# Nanobody variants against a bacterial response regulatory domain

The target was a bacterial response regulatory domain-containing protein.

Target sequence: MSAPTILVTDDDEAIREVVQMTLEIIAGWSVLTAASGAEAVEVARAHQPDAVLMDMMMPGMNGLEATAALAADETTRHIPVVLLTAKAQVDDAPGVRGVIAKPFAARELPAQMAELLGWPAP

Starting nanobody, numbered sequentially along the chain: QVQLVESGGGLVQPGGSLRLSCAASGRGFDKYVINWVRQPPGKGLEWVSGISRKGDLVVYADSVEGRFTIIRDNDKKMVYLQMTSLKTEDTAVYYCAKDKVFLFLLGGNFDSEGQGTQVTVSS

Folding the sequences together gives this model.
């Protein structure tokens, strides 16, 4: 019925802007953003997105640490996390629904996420 | 201040391939999105492709999607544009340009800095 909400987490502002635009325009999804792992945890708790796209390598709390924090909290452990990483070996970590390899192309991102999340193709 | 120098252009036939290079000098290359823009004969600049500062995200204009690949190597201070399946419409002077953002977001209001490199696709 209503469009799903994705929380996009990446410390690079240029990436957040393009990814948000892409998911909103191509997929019709609602997008929230976070610039850090810690912010992602706070936003997820407060706003309860339907999924998180989480960059792996961020200063401070990295993507795996943020994913673990979400999985440990009763209020957010149900939220699937898709990691953006160069390292394919992290897809079996606790709380990780799937991974998207870097580099990634903006045009392909909505379909990749939908497949990993089990959502209808946009 | 970062300075960019383009190279690798040439004359190719339709369907051919060519790899353009963008060599950076100075400091701070890894702080910028690098864009390829082009100027077809008698026309203004049009954006072609961009790559985020760490190379994580790549973006292409619709006209080149599936045919061009942008790659960066921050250790060597290089960006490349691998072009395949070239068409006569790809004939242009190609420039690389730095910015905090992907230049397509600026609606075509951008300037080139270098001399560019000429790509001519002709039978």
């Amino acid at each position: 019925m209503s469009a799903p909400t994705i929380l996009v987490t990446d410390d690079d502002e240029a990436i957040r802007e393009v990814v948000q635009m892409t998911l909103e325009i191509i997929a019709g999804w609602s997008v929230l953003t976070a610039a850090s792992g810690a912010e992602a945890v706070e936003v997820a708790r407060a706003h309860q997105p339907d999924a998180v796209l989480m960059d792996m390598m961020m200063p401070g709390m990295n993507g795996l640490e943020a994913t673990a924090a979400l999985a440990a909290d009763e209020t957010t452990r149900h939220i699937p996390v898709v990691l953006l990483t160069a390292k394919a070996q992290v897809d079996d970590a606790p709380g990780v629904r799937g991974v998207i390899a870097k580099p990634f192309a903006a045009r392909e991102l909505p379909a990749q996420m939908a497949e990993l999340l089990g959502w209808p193709a946009p | 201040q970062v300075q960019l120098v383009e190279s690798g252009g040439g004359l190719v036939q339709p369907g051919g391939s060519l790899r353009l290079s963008c060599a950076a000098s100075g400091r701070g290359f890894d702080k910028y999105v690098i864009n390829w823009v082009r100027q077809p004969p008698g026309k203004g600049l049009e954006w072609v492709s961009g790559i985020s500062r760490k190379g994580d995200l790549v973006v292409y204009a619709d006209s080149v999607e599936g045919r061009f690949t942008i790659i960066r190597d921050n250790d060597k201070k290089m960006v490349y544009l691998q072009m395949t399946s070239l068409k006569t419409e790809d004939t242009a002077v190609y420039y690389c340009a730095k910015d905090k953002v992907f230049l397509f977001l600026l609606g075509g209001n951008f300037d080139s800095e270098g001399q560019g490199t000429q790509v001519t696709v002709s039978s």

All structures and effects on binding described here were computed, and none was tested by experiment.

## The acidic loop and the backbone pairing

The first design made the edits R53E and F104G in the starting nanobody, which served as the template, meaning the best design so far. Put simply, the pair was predicted to make the binder stick less tightly. Binder R53, in the second antigen-binding loop (CDR2), had formed salt bridges with target loop residues D11 and D12, whereas glutamate put a negative charge beside D12. Binder F104, in CDR3, had rested against V18 and M21 on a target helix, and glycine kept neither contact. Either loss could have explained the result.

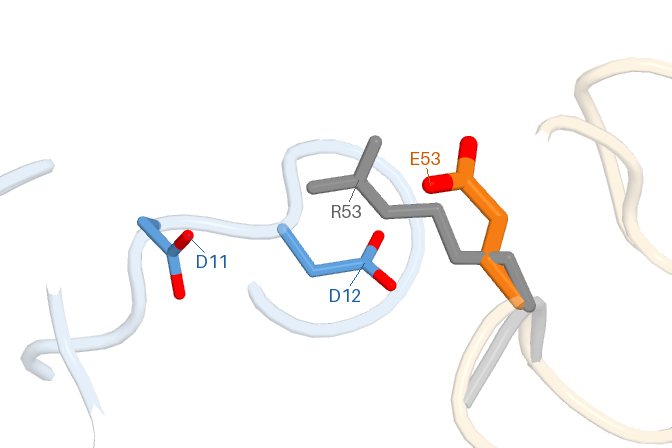
Binder edit R53E beside target D11 and D12, with the old side chain in gray, the new one in orange and target residues in blue. The close-ups each come from a single predicted structure, whose polar contacts are dashed; the text counts only contacts that most of the models share.

The next design combined R53S with V58L, which appeared to improve binding in the model. Serine traded the salt bridges for a hydrogen bond to target D12. Binder residue 58 kept its backbone hydrogen bonds to target F104 and A106, while its side chain moved from target A105 to P103. Leucine's longer reach may have suited the nonpolar proline ring, though this comparison could not separate the edits. The design became the template.

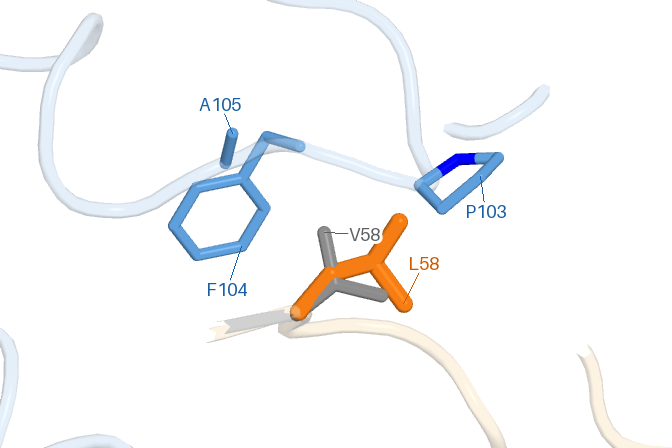
Binder edit V58L with target P103, F104 and A105.

With S53H and V59W in place, predicted binding was far weaker than for the template. Binder S53 had hydrogen-bonded to target D12, and V59 had only grazed target V18 and A106. The variant could not be placed reliably on the target, so its new contacts were unknown. Both edits added bulk, which made crowding a plausible cause, and neither was kept.

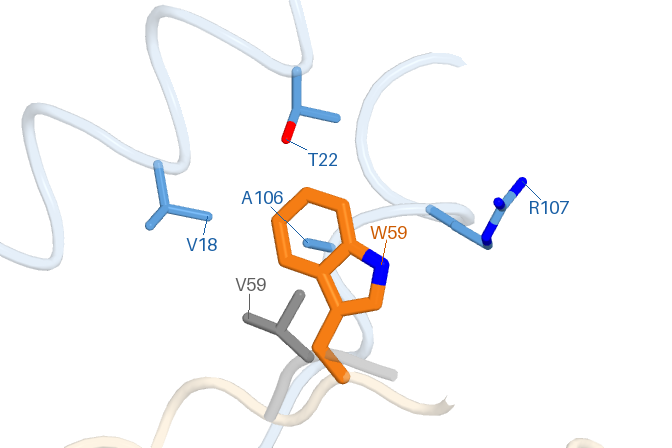
Binder edit V59W with target V18, T22, A106 and R107.

## The helix face and its neighboring loops

F104A was tried alone in the binder; binding dropped, according to the model. The phenylalanine ring had covered target V18 and M21, but alanine made no lasting contact, and the hydrogen bond from binder S53 to target D12 also disappeared. A methyl group was probably too small to shield this hydrophobic patch from water. The template kept its phenylalanine.

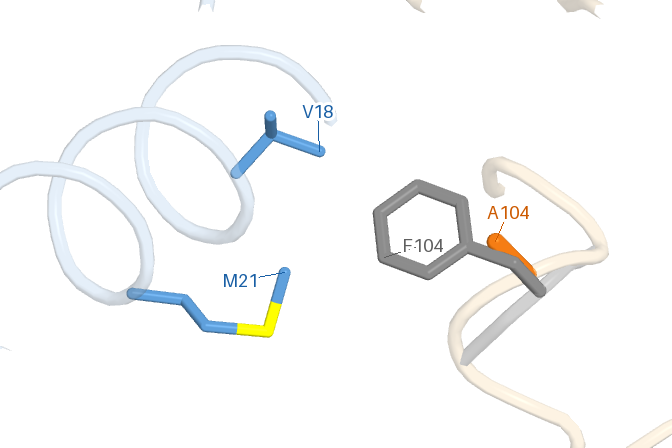
Binder edit F104A facing target V18 and M21.

Upon the edits S52W and L57W, the complex was predicted to form far less readily. Binder S52 had sat against target I15, while L57 had nestled among target I15, V18, F104 and A106, spanning the helix and the neighboring segment. No dependable bound arrangement emerged for the variant. Tryptophan is hydrophobic, but a side chain must also fit its space, and one or both of these likely did not.

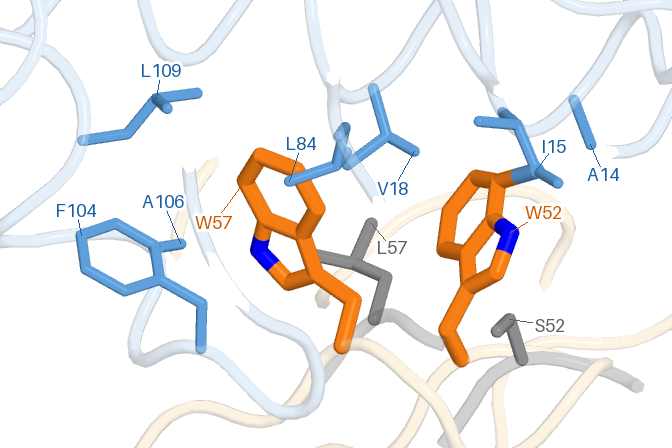
Binder edits L57W and S52W among target residues including I15, V18, F104 and A106.

Another design paired V33Y with D56G. In plain terms, it was expected to hold the target far less tightly than the template did. Binder V33, in CDR1, had only brushed target A14. Binder D56 had lain against target K102, formed a salt bridge with it, and made a backbone hydrogen bond to target F104. The model gave no trustworthy placement afterward. Glycine removed the charge and would have loosened the backbone, but the larger tyrosine could also have interfered.

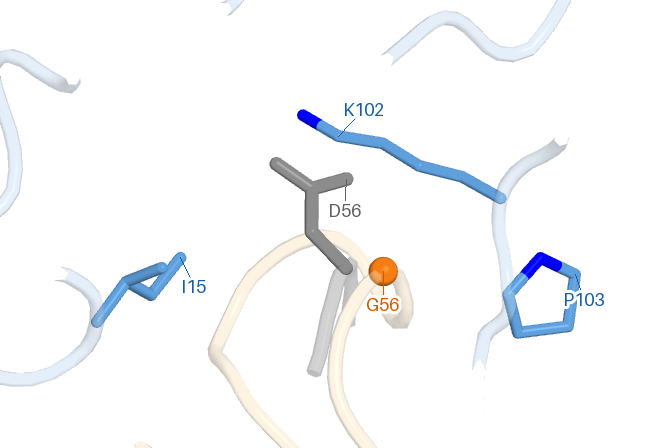
Binder edit D56G near target I15, K102 and P103.

S52Y, made on its own, appeared to impair modeled binding severely. Where serine had fitted against target I15, tyrosine left the binder without a convincing position on the target. A large ring at 52 was thus enough to disrupt the predicted complex even with binder L57 intact, which suggested that there was little room around the serine.

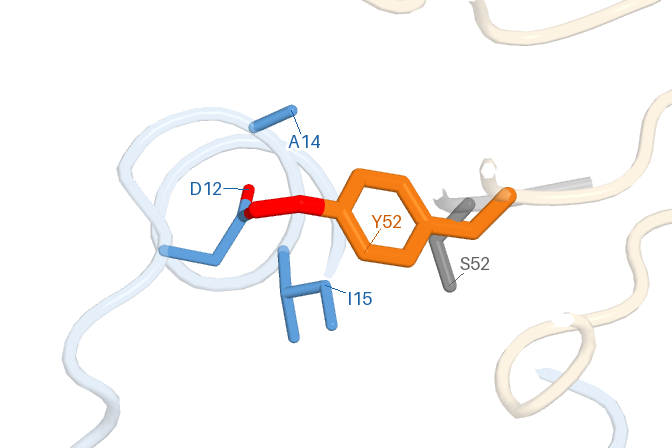
Binder edit S52Y with target D12, A14 and I15.

With S53R in place, computed binding was about the same as for the template, which was retained. The restored arginine formed a salt bridge with target D12 in place of serine's hydrogen bond. Charged groups pay a price for shedding water, which may explain the even exchange. Because this variant differed from the starting nanobody only by V58L, it also pointed to leucine as the source of the earlier gain.

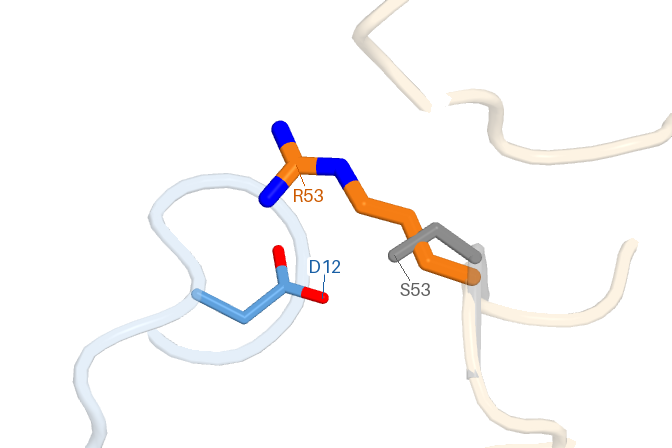
Binder edit S53R beside target D12.

F104Y and L105V were tried together; predicted binding fell. Binder Y104 still leaned on target V18 but lost M21. The shorter valine at 105 only skimmed target E17 and M21, where leucine had pressed against M21, and binder S53 lost its hydrogen bond to target D12. Both edited positions had drawn away from the methionine, so poorer coverage there was a reasonable explanation.

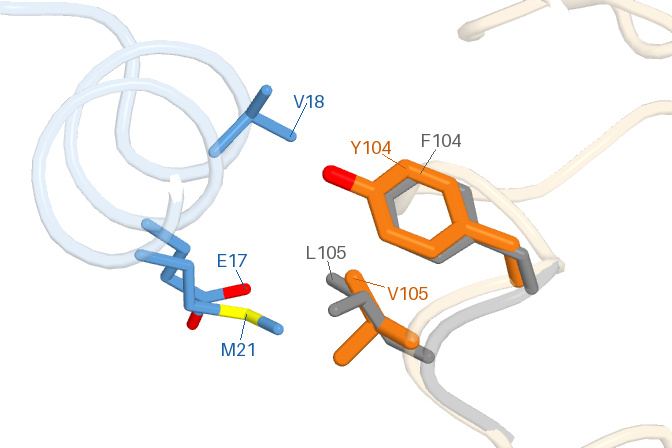
Binder edits F104Y and L105V along target E17, V18 and M21.

Following the CDR3 edit V101G, the complex was predicted to form more readily, and this design became the template. Valine had made only glancing contact with target A14 and E17, and glycine still just reached A14. Elsewhere, binder V59 settled against target A106. The local contacts did not explain the gain, although glycine's flexibility may have let the binder seat itself more comfortably.

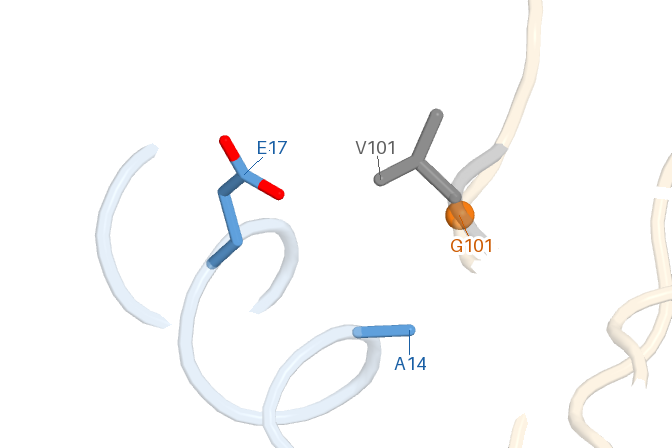
Binder edit V101G near target A14 and E17.

The next edits were S52I and L105K. Simply put, they made the binder stick far less tightly in the model. Template S52 had contacted target I15, and L105 had lain across target E17 and M21, but the variant had no reliable placement to compare. Lysine might in principle have paired with E17, at the cost of bringing charge to the methionine, while branched isoleucine may have crowded position 52. Their effects could not be told apart.

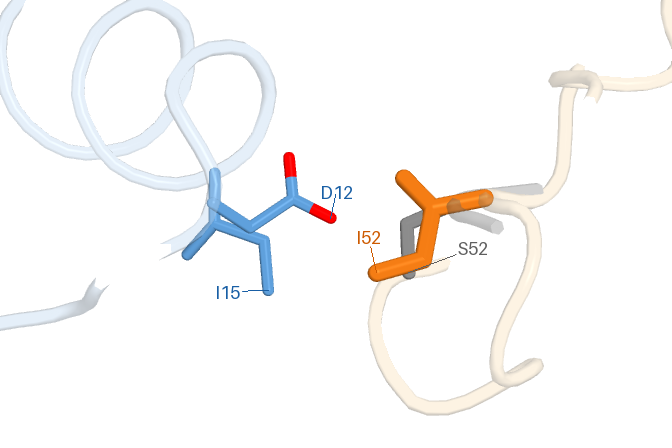
Binder edit S52I with target D12 and I15.

G101V together with F104P appeared to weaken predicted binding greatly. Valine, like glycine, hardly reached target A14, and proline lost the ring's contacts with target V18 and M21. Binder L58 gained contact with target F104, while binder V59 left target A106. The design undid a favorable edit and also uncovered the helix patch, and proline's rigid backbone may have further distorted CDR3.

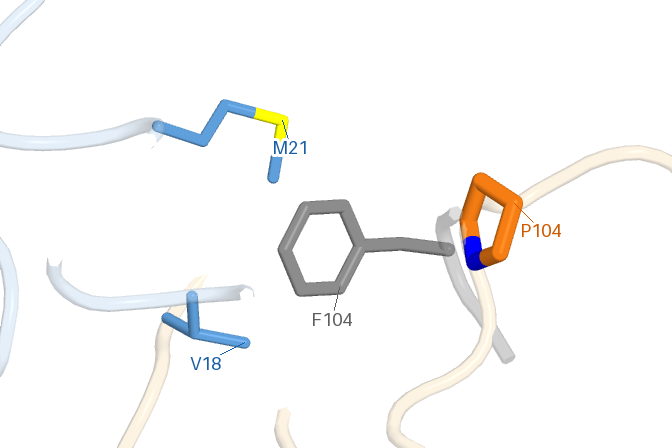
Binder edit F104P facing target V18 and M21.

With S52N alone, modeled binding was far weaker than for the template. Asparagine gave up the contact with target I15 and hydrogen-bonded to target D12. Binder K54 gained a salt bridge with target D11, but binder D56 approached the like-charged D12. Meanwhile, binder V59 lost target A106, and binder F104 lost target V18 and M21. A modest enlargement at 52 seemed to shift the whole binder, with new polar contacts failing to repay the lost hydrophobic packing.

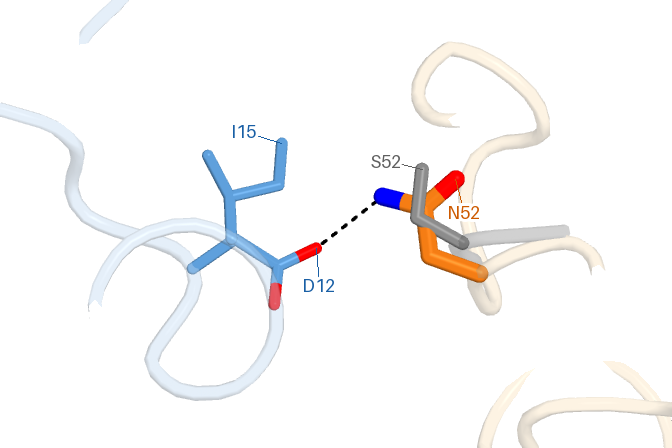
Binder edit S52N with target D12 and I15.

## The charged residues around the site

S53R was then tried with D56L; binding dropped sharply, by the model's estimate. In this template, binder S53 only lightly touched target D12, while D56 retained its salt bridge to target K102 and its backbone bond to target F104. The variant's bound position was too uncertain to interpret. Since arginine at 53 had been tolerated earlier, the loss of aspartate was the likelier cause.

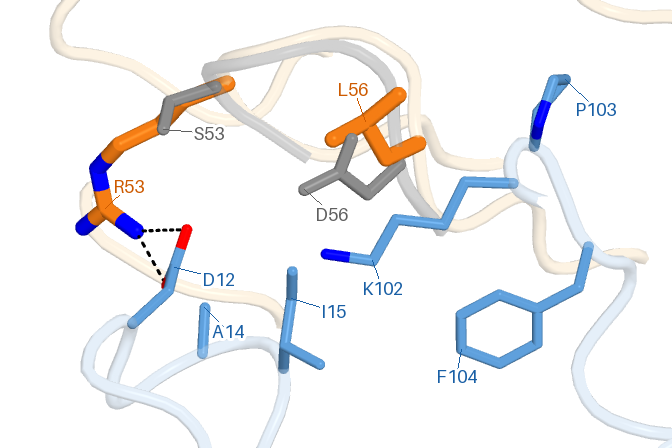
Binder edits D56L and S53R with target residues including D12, K102 and F104.

Upon D56V and L58Y, the complex was expected to form much less readily. Valine removed the charge that had paired with target K102, and tyrosine put a larger ring where leucine had met target P103. Both positions belonged to the stretch of binder that hydrogen-bonded to the target's backbone, so either edit might have disturbed that pairing. No credible bound structure was available to settle the matter.

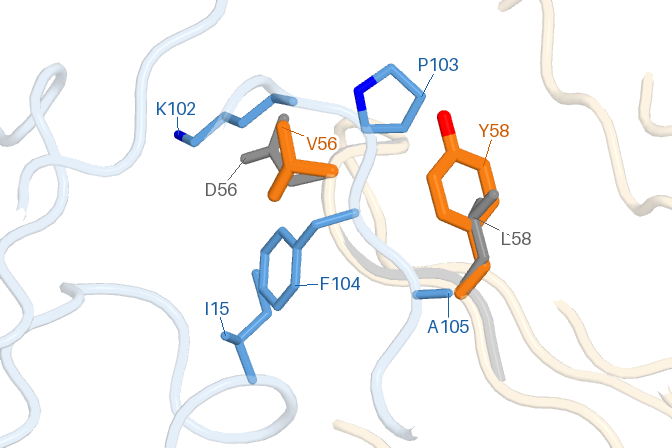
Binder edits D56V and L58Y, laid onto the template's pose, near target K102, P103, F104 and A105.

The following design carried only S53H. In short, it was predicted to grip the target less tightly. Histidine both hydrogen-bonded to target D12 and rested against it, where serine had scarcely touched, so the contacts did not explain the decline. The penalty was milder than for S53H with V59W, hinting that tryptophan had added to that loss, although the templates differed.

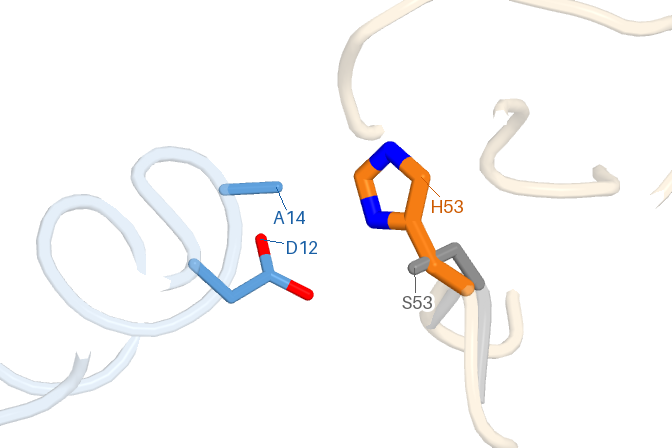
Binder edit S53H beside target D12 and A14.

D56Y by itself appeared to impair computed binding greatly. Tyrosine preserved the packing against target K102 and the backbone hydrogen bond to target F104, but the salt bridge was gone. This was the clearest sign that position 56 needed its negative charge, and it agreed with the designs carrying glycine, leucine or valine there. Tyrosine's bulk may also have contributed.

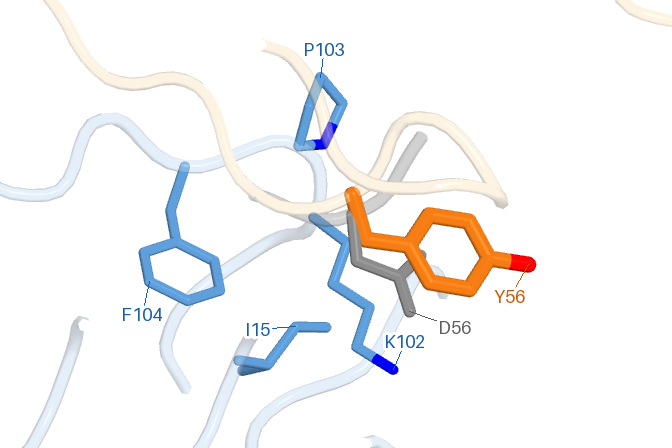
Binder edit D56Y with target I15, K102, P103 and F104.

With S53R and L106R in place, predicted binding was stronger than for the template, and both edits were kept. Binder R53 replaced a faint contact with a salt bridge to target D12. In CDR3, L106 had made no consistent contact, whereas arginine formed a salt bridge with target E17 on the helix. The earlier neutral result for S53R suggested that L106R mattered more, but that edit was never made alone.

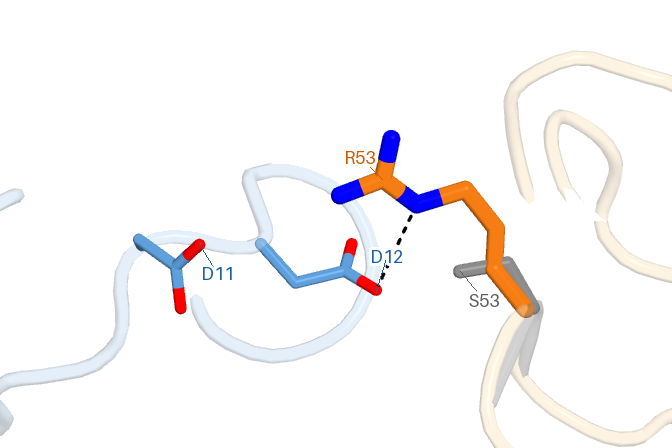
Binder edit S53R with target D11 and D12.

## The interface as a whole

This last design was the best overall, with predicted binding far stronger than that of the starting nanobody. It carried V58L, V101G and L106R, with position 53 back at its original arginine.

Final sequence: QVQLVESGGGLVQPGGSLRLSCAASGRGFDKYVINWVRQPPGKGLEWVSGISRKGDLLVYADSVEGRFTIIRDNDKKMVYLQMTSLKTEDTAVYYCAKDKGFLFLRGGNFDSEGQGTQVTVSS

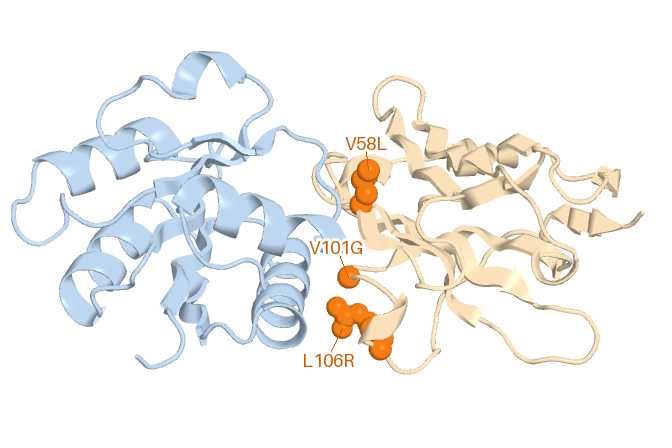
The whole final complex, with the target in pale blue, the binder in pale orange and side chains that differ from the start as orange spheres.

The predictions favored a binder that covered the target's hydrophobic helix face. Binder L57 lay among target I15, V18, F104 and A106, while binder F102, F104 and L105 supplied large nonpolar side chains over target A14, V18 and M21. Alongside them, binder residues 56 and 58 paired with the backbone of target F104 and A106, and leucine at 58 reached target P103. Small residues were preferred at binder 52 (serine) and 101 (glycine).

Around this core, the predictions favored complementary charge, most clearly aspartate at binder 56 opposite target K102. Arginine at 106 suited target E17, and either arginine or serine at 53 suited target D12. Binder D62 and E65 paired with target R107, although, like binder F102, they were never varied. The changes to avoid, by these predictions, were enlarging binder S52, removing the charge at 56, replacing the phenylalanine at 104 and putting histidine at 53. An acid at 53, bulky aromatics at 33 or 57 to 59, and valine or lysine at 105 also looked unfavorable, but were seen only alongside other edits.